# A nanobody against a Flavobacteriales HTH domain-containing protein

The binder covers a mostly helical surface of the target, an HTH (helix-turn-helix) domain-containing protein from Flavobacteriales, and reaches onto the neighboring strands and a loop. The helical part offers an arginine, a tyrosine, a histidine and a lysine, while one strand offers backbone for hydrogen bonding. The binder is a nanobody (VHH) that engages this surface through CDR3 and several framework residues.

Target sequence: MDIRIIIRIHNLVHIQQTGSPKSLAENLKLSERMVYHYLNYMKLEMNAPIVYNFKKQSYCYTEDAGFCFVRN

Starting binder sequence: EVQLVESGGGTVQPGGSLRLSCEVSGTDVSDYNYGWDRQAPGKQRELVATISKEGTTNYADSVKGRFAISRDKDKNTVYLEMNNLKPEDTAVYYCDVWGTDGLYGEIVMSWGQGTQVTVSS

Predicted complex (target, then binder):
Amino acid sequence: MDIRIIIRIHNLVHIQQTGSPKSLAENLKLSERMVYHYLNYMKLEMNAPIVYNFKKQSYCYTEDAGFCFVRN
Amino acid sequence: EVQLVESGGGTVQPGGSLRLSCEVSGTDVSDYNYGWDRQAPGKQRELVATISKEGTTNYADSVKGRFAISRDKDKNTVYLEMNNLKPEDTAVYYCDVWGTDGLYGEIVMSWGQGTQVTVSS
């Protein structure tokens, strides 16, 4: 795992601007499968509460309610 | 929870054929992406074939034209048809799954324990 990629994912998730899995993969210059490897690692090993917001088309943290308007 | 169980491995002679099966439980096989990886002794794991949830397939150059990935919604199973097998295809083969849960947005990434394929001359 490259820590620099984890930091970039964290920053994008935090501001809810990752895009779709495909867009995130293009941004990071990774395959979609590798993006899921990073997200899964953050979820399981770093206890990051990451979910996908379908309306915003972004991953977001479940505890960052100020940026996650998908509660509708 | 998505769980994957591989089967169908075995020993065959060069030129032989095998079909690997990956039984999927905990979800509908059509809701995620699936792939087959392999790892030979002393080598790094390599991606062999993938099928997207939309049905798009991709193959590593070393297996293109010989292997075919598919899924069977009725049996909730992903298959890898392997034809014209060569000694260099000898490896442990793993089924994997990845995607996003359509109901809760949960990240899904998992793989099975693998099935051995041996091609001996």

Residues are numbered sequentially along each chain, without an antibody numbering scheme. All structures and binding effects here are computed, not measured. Each round makes substitutions in the reference, the best design so far, which is initially the starting binder.

## Round 1: D96M

In simulations of the complex, the D96M variant is predicted to bind less favorably than the reference. Binder Asp96, in CDR3, forms a salt bridge with target Arg33, which neutral methionine cannot do. Losing that charge pair may be the cost in this background, but the variant has no reliable pose in which to check. The reference stays.

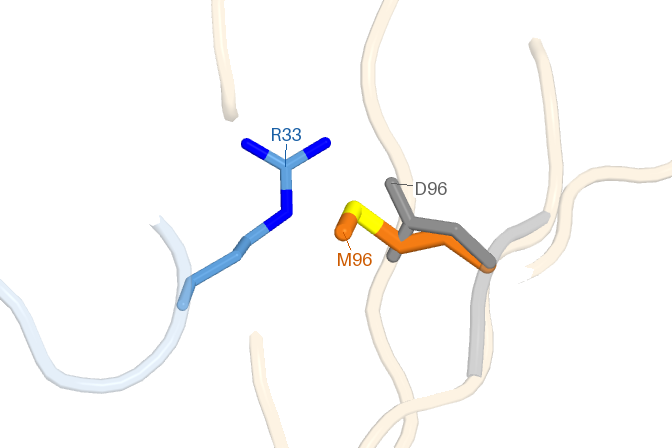
D96M overlaid on the reference pose, with the old side chain in gray, the new one in orange and target Arg33 in blue. The close-ups each come from a single predicted structure, whose polar contacts are dashed; a bond that most other predictions lack is treated as absent in the text.

## Round 2: T100V and G105S

Predicted affinity for the target after T100V and G105S is reduced. Binder Thr100 hydrogen-bonds to target Tyr36 and Tyr59 and rests against Tyr52, whose backbone pairs with that of binder Gly105. Valine resembles threonine in shape but lacks its hydroxyl, and serine allows fewer backbone conformations than glycine. Either CDR3 change could be responsible, and the variant's placement is uncertain. Neither is kept.

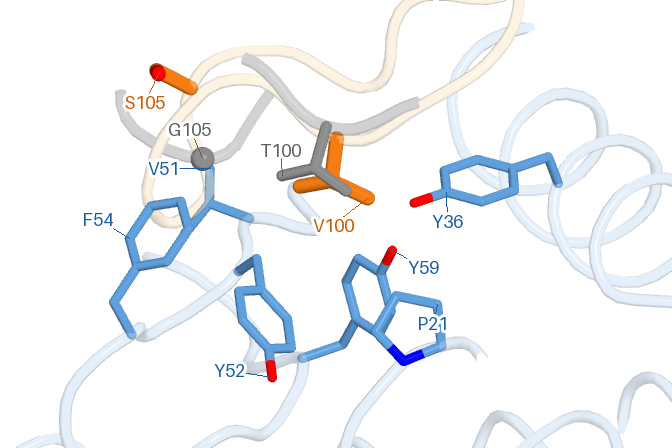
T100V and G105S overlaid on the reference pose, with target Tyr36, Tyr52 and Tyr59.

## Round 3: W98Y

Computationally, the binder carrying W98Y is expected to bind unfavorably compared with the reference. Binder Trp98, in CDR3, lies against target Arg33 and Tyr36. Tyrosine's smaller ring might cover them less well in the loop as it stands, although no dependable pose emerges to show this. Tryptophan stays in the reference.

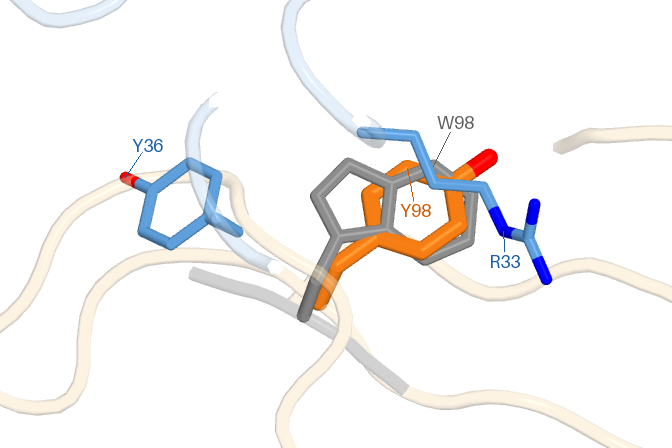
W98Y superimposed on the reference pose beside target Arg33 and Tyr36.

## Round 4: D101W

With D101W, the modelled association with the target seems to deteriorate. Binder Asp101, in CDR3, only grazes target Phe54. A large aromatic side chain could in principle stack there, but the variant cannot be placed with confidence, and so light an original contact does not explain the loss. The substitution is dropped.

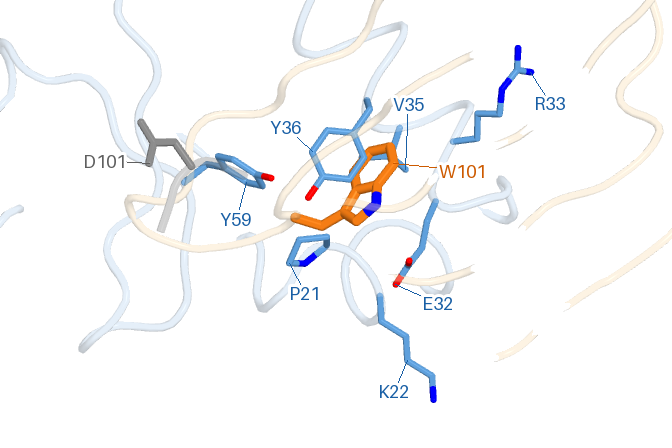
D101W overlaid on the reference pose, with target residues including Pro21, Glu32 and Tyr36.

## Round 5: L103R and Y104F

Binding under L103R and Y104F is predicted to improve. At binder position 103, in CDR3, neither leucine nor arginine makes a lasting contact with the target. Binder Tyr104 brushes target Val51, and Phe104 brushes both Val51 and Tyr52.

These contacts say little about the gain. Arginine may suit a solvent-facing position better than leucine, or the ring may sit better without its hydroxyl, but the two effects cannot be separated. Both substitutions enter the reference.

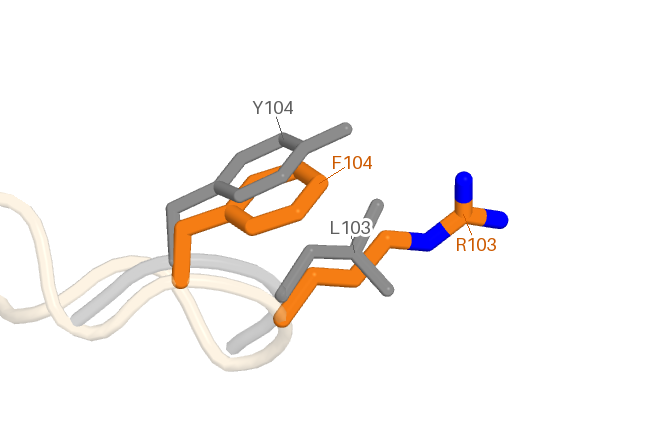
L103R and Y104F on the binder, with no target residue near enough to be drawn.

## Round 6: D96E, W98A and G105D

In simulations, the variant with D96E, W98A and G105D is predicted to bind far less favorably than the reference. Glutamate keeps the charge that binder Asp96 presents to target Arg33 but extends its reach. Alanine removes the ring lying against target Arg33 and Tyr36, and aspartate adds a charged side chain where binder Gly105 pairs with the backbone of target Tyr52. No convincing pose results, and any of these changes could contribute. All are discarded.

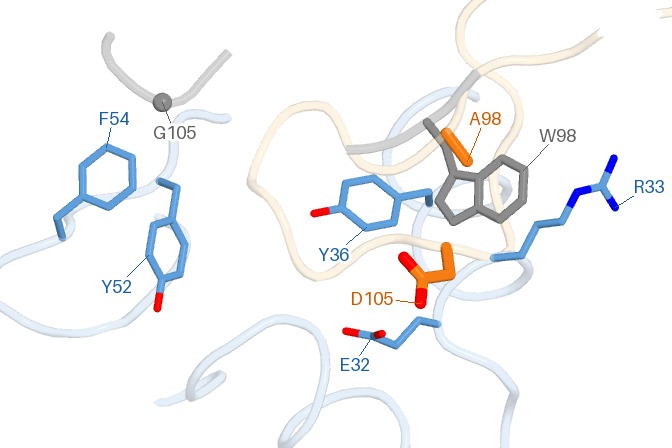
G105D and W98A overlaid on the reference pose, with target Arg33, Tyr36 and Tyr52.

## Round 7: G102P

Computed affinity after G102P is improved. Binder position 102, in CDR3, touches target Phe54 only lightly as either glycine or proline, so no new contact accounts for the result. Proline restricts the backbone and may hold the loop closer to its bound shape. G102P is carried forward.

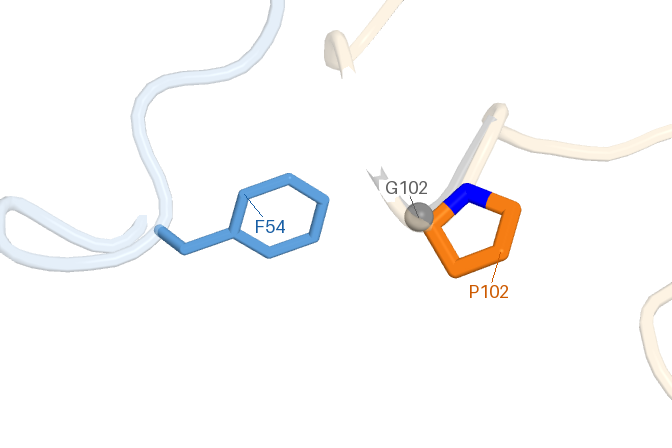
G102P beside target Phe54.

## Round 8: W98Y

Computationally, the binder carrying W98Y is expected to bind favorably compared with the reference. Binder Tyr98 rests on target Arg33 and Tyr36 just as tryptophan does, and framework Trp111 regains the contact with target His37 seen in the starting design.

The same substitution loses in round 3, and the two backgrounds differ only at binder positions 102 to 104. Those changes plausibly settle the loop in a way that suits the smaller ring. Tyr98 joins the reference.

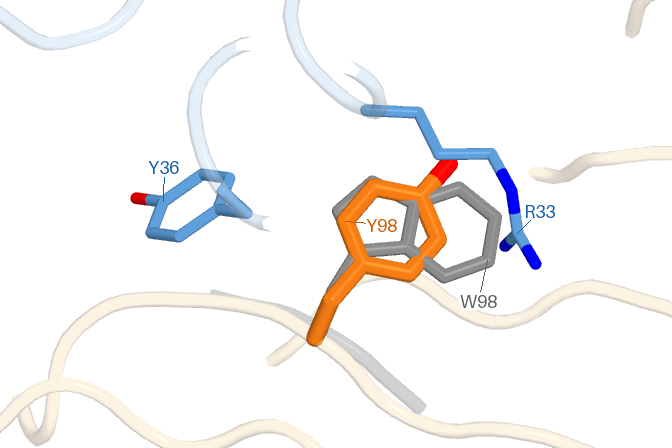
W98Y with target Arg33 and Tyr36.

## Round 9: I107V

With I107V, the predicted association seems to deteriorate sharply. Binder Ile107, in CDR3, nestles against target Leu39, Asn40 and Ile50 and makes a backbone hydrogen bond to Lys43. Valine is one carbon smaller and may fill this largely nonpolar patch less well in the present loop. Without a trustworthy pose, the size of the loss remains unexplained. The reference is unchanged.

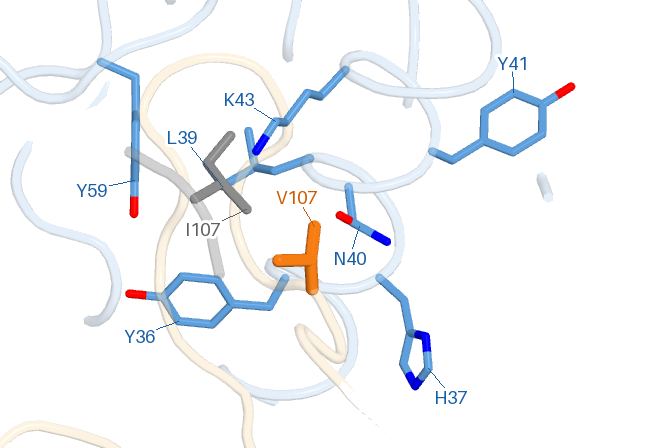
I107V superimposed on the reference pose near target Leu39, Asn40 and Lys43.

## Round 10: G99A and I107F

Modelled binding under G99A and I107F is severely impaired. Binder Gly99, in CDR3, skims target Tyr36 and may leave little room for a methyl group. Phenylalanine at binder position 107 brings a rigid, bulky ring to the patch formed by target Leu39, Asn40 and Ile50. Crowding at either site is plausible, but the variant's position is unresolved. Neither substitution is retained.

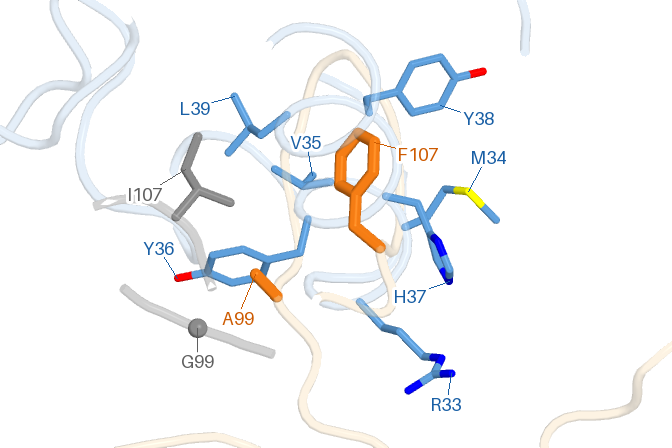
G99A and I107F overlaid on the reference pose, with target Tyr36, His37 and Leu39.

## Round 11: Y98D, E106M and M109Y

In simulations, the variant with Y98D, E106M and M109Y is predicted to bind much less favorably than the reference. Aspartate takes away the ring that binder Tyr98 lays on target Arg33 and Tyr36. Tyrosine replaces flexible binder Met109, which fits against target Tyr36, His37 and Asn40. Binder Glu106 only grazes target Val51 in this reference, though it pairs with target Lys43 in the starting design. No reliable pose helps to divide the loss among these CDR3 changes, and all are dropped.

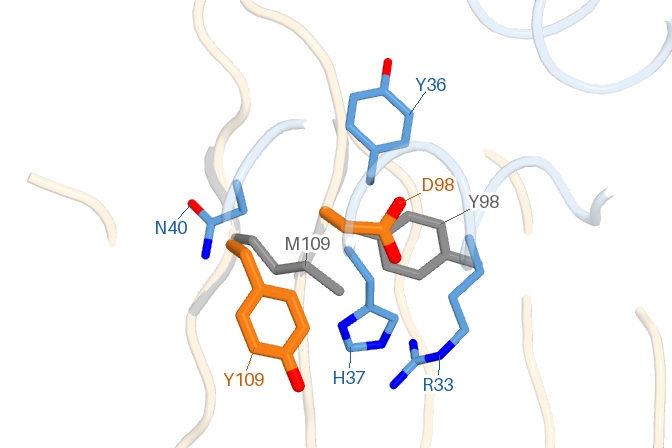
Y98D and M109Y overlaid on the reference pose, with target Arg33, Tyr36, His37 and Asn40.

## Round 12: N33E, T50V and G105W

Expected affinity after N33E, T50V and G105W is greatly reduced. Binder Asn33, in CDR1, lightly touches target Glu32 and Tyr36, and binder Thr50, in CDR2, just reaches target Arg33. The new glutamate may be repelled by target Glu32, while tryptophan in place of binder Gly105 may disrupt the backbone pairing with target Tyr52. Both ideas are tentative, as the variant has no well-defined pose. The reference stays.

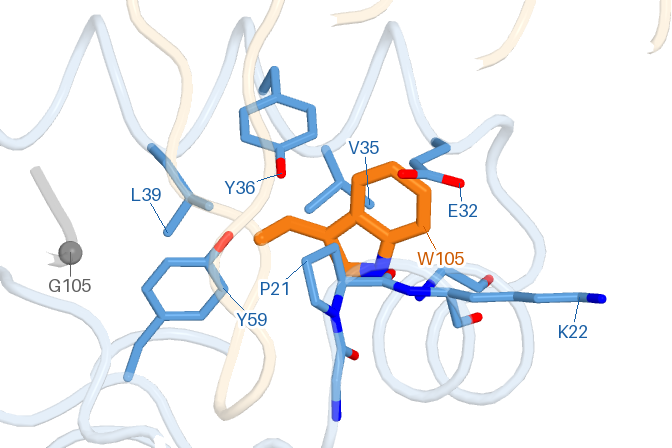
G105W superimposed on the reference pose, with target residues including Pro21, Tyr36 and Tyr59.

## Round 13: N33G and D101R

Computationally, the binder carrying N33G and D101R is expected to bind comparably to the reference. Binder Gly33 gives up the faint contacts with target Glu32 and Tyr36, and binder Arg101 grazes target Phe54 as aspartate does. Binder Glu54 also comes close to the like-charged target Glu32. Both substituted positions appear peripheral, although opposing effects could be cancelling. The pair is not adopted.

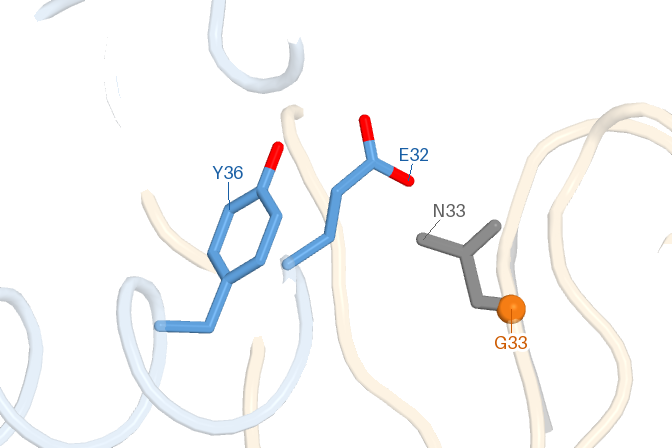
N33G near target Glu32 and Tyr36.

## Round 14: G35L, G99Y and P102M

With G35L, G99Y and P102M, the computed association seems to deteriorate markedly. Binder Gly35, in CDR1, and Gly99 lie just within reach of target Arg33 and Tyr36, respectively, so large side chains could crowd the center of the interface. Methionine also removes the proline restraint near target Phe54. The variant cannot be positioned reliably, which leaves the cause open. None of these changes is kept.

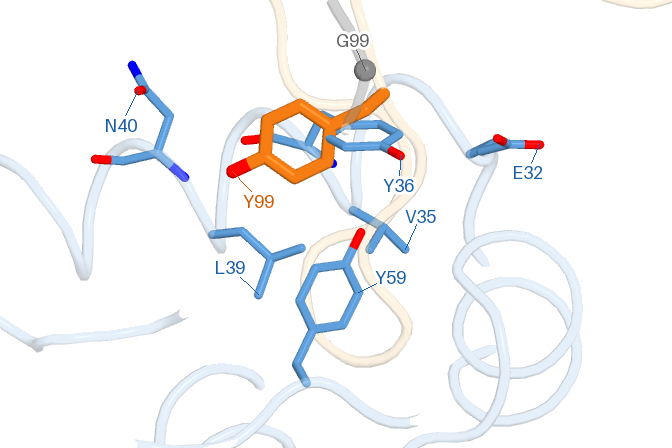
G99Y overlaid on the reference pose, with target Tyr36, Leu39 and Tyr59.

## Round 15: G99D, T100N and I107T

Binding under G99D, T100N and I107T is predicted to be strongly impaired. Aspartate puts a charge where binder Gly99 skims target Tyr36. Asparagine may not reproduce the hydrogen bonds from binder Thr100 to target Tyr36 and Tyr59. Threonine at binder position 107 brings a hydroxyl to the spot beside nonpolar target Leu39 and Ile50. With no dependable pose, each remains a possible cause, and all are discarded.

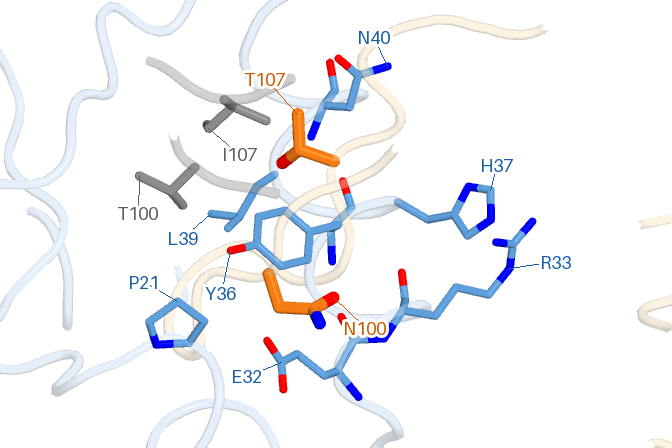
T100N and I107T overlaid on the reference pose, with target Tyr36, Leu39 and Asn40.

## Round 16: N33L

In simulations, the N33L variant is predicted to bind less favorably than the reference. Binder Leu33 presses against target Glu32, which asparagine only brushes. Binder Tyr98 and Ile107 gain packing against target His37 and Lys43, respectively.

However, binder Asp96 loses its salt bridge to target Arg33, binder Thr100 loses its hydrogen bonds to target Tyr36, and binder Glu54 approaches the like-charged target Glu32. The added packing apparently fails to repay these polar costs. Asparagine stays.

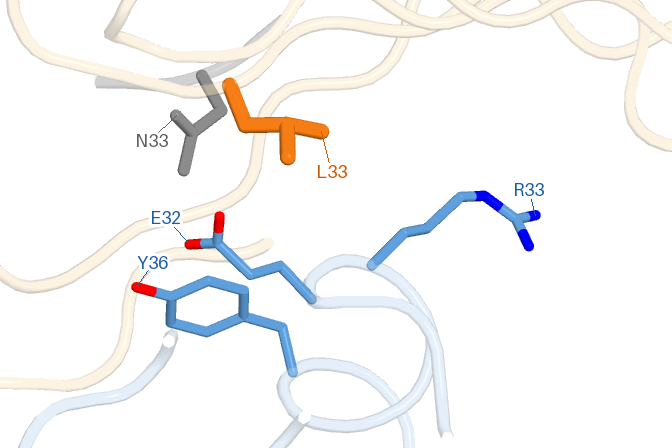
N33L with target Glu32, Arg33 and Tyr36.

## Round 17: M109H

Predicted affinity after M109H is greatly reduced. Binder Met109 spans target Tyr36, His37 and Asn40, whereas histidine keeps the last two and loses Tyr36. A flexible, nonpolar chain probably follows this helix surface better than a rigid, polar ring. Methionine is retained.

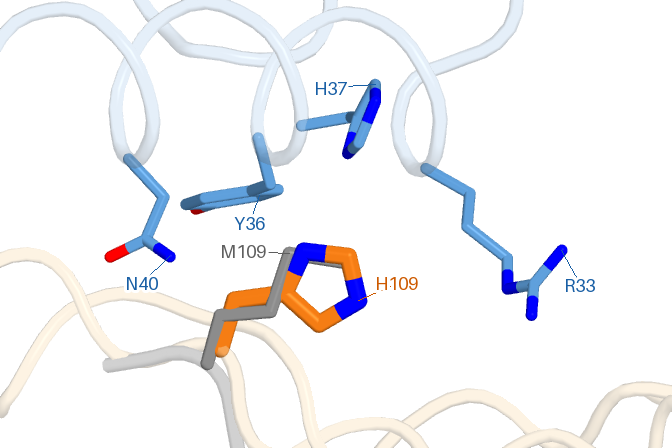
M109H with target Tyr36, His37 and Asn40.

## Round 18: D96M, D101E and I107V

Computationally, the binder carrying D96M, D101E and I107V is expected to bind favorably compared with the reference. Binder Met96 trades the salt bridge for packing against target Arg33, which still has a charged partner in framework Asp37. Binder Glu101 grazes target Phe54 as aspartate does. Binder Val107 loses target Ile50 but keeps Leu39, Asn40 and the backbone hydrogen bond to Lys43.

D96M and I107V each lose when tried singly, in rounds 1 and 9, and D101E is never tried alone. The contacts do not explain the reversal, so the gain belongs to the combination, which is carried forward whole.

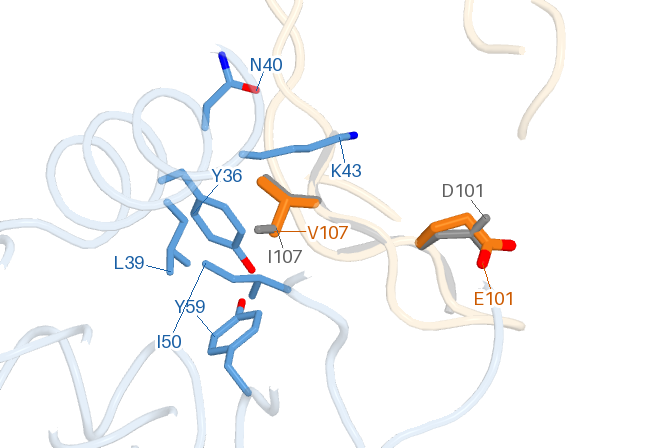
I107V and D101E, with target Leu39, Asn40, Lys43 and Ile50.

## The design with D96M, W98Y, D101E, G102P, L103R, Y104F and I107V

The round 18 variant is the best design overall. It is predicted to bind far better than the starting binder, with a confidently modelled interface, and all its substitutions lie in CDR3.

Final binder sequence: EVQLVESGGGTVQPGGSLRLSCEVSGTDVSDYNYGWDRQAPGKQRELVATISKEGTTNYADSVKGRFAISRDKDKNTVYLEMNNLKPEDTAVYYCMVYGTEPRFGEVVMSWGQGTQVTVSS

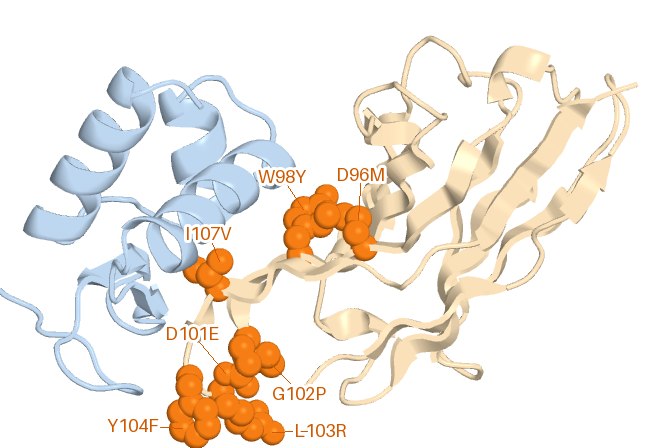
The whole final complex, with the target in pale blue, the binder in pale orange and side chains that differ from the start as orange spheres.

## What this target wants from a binder

The predictions favor surrounding target Arg33 with an acidic partner, binder Asp37, and with packing from binder Leu47 and an aromatic ring at position 98 that also meets target Tyr36. Along the same helix, they favor flexible, nonpolar Met109 and a branched aliphatic residue at binder position 107. Binder Trp111 rests on target His37, and binder Glu106 pairs with target Lys43.

Toward the strands, the favored designs keep binder Thr100 for hydrogen bonds to target Tyr36 and Tyr59, and binder Gly105 for backbone pairing with target Tyr52. Binder Pro102 and the Arg103 and Phe104 pair help despite making little direct contact.

The predictions disfavor histidine at binder position 109, leucine at 33 and tryptophan at 101. Variants that remove the ring at 98 or enlarge binder Gly35, Gly99 or Gly105 also fare poorly, though those changes are only tried alongside others. The choices of aspartate or methionine at 96, tryptophan or tyrosine at 98, and isoleucine or valine at 107 depend on the rest of CDR3, so each is best judged in the loop that will carry it.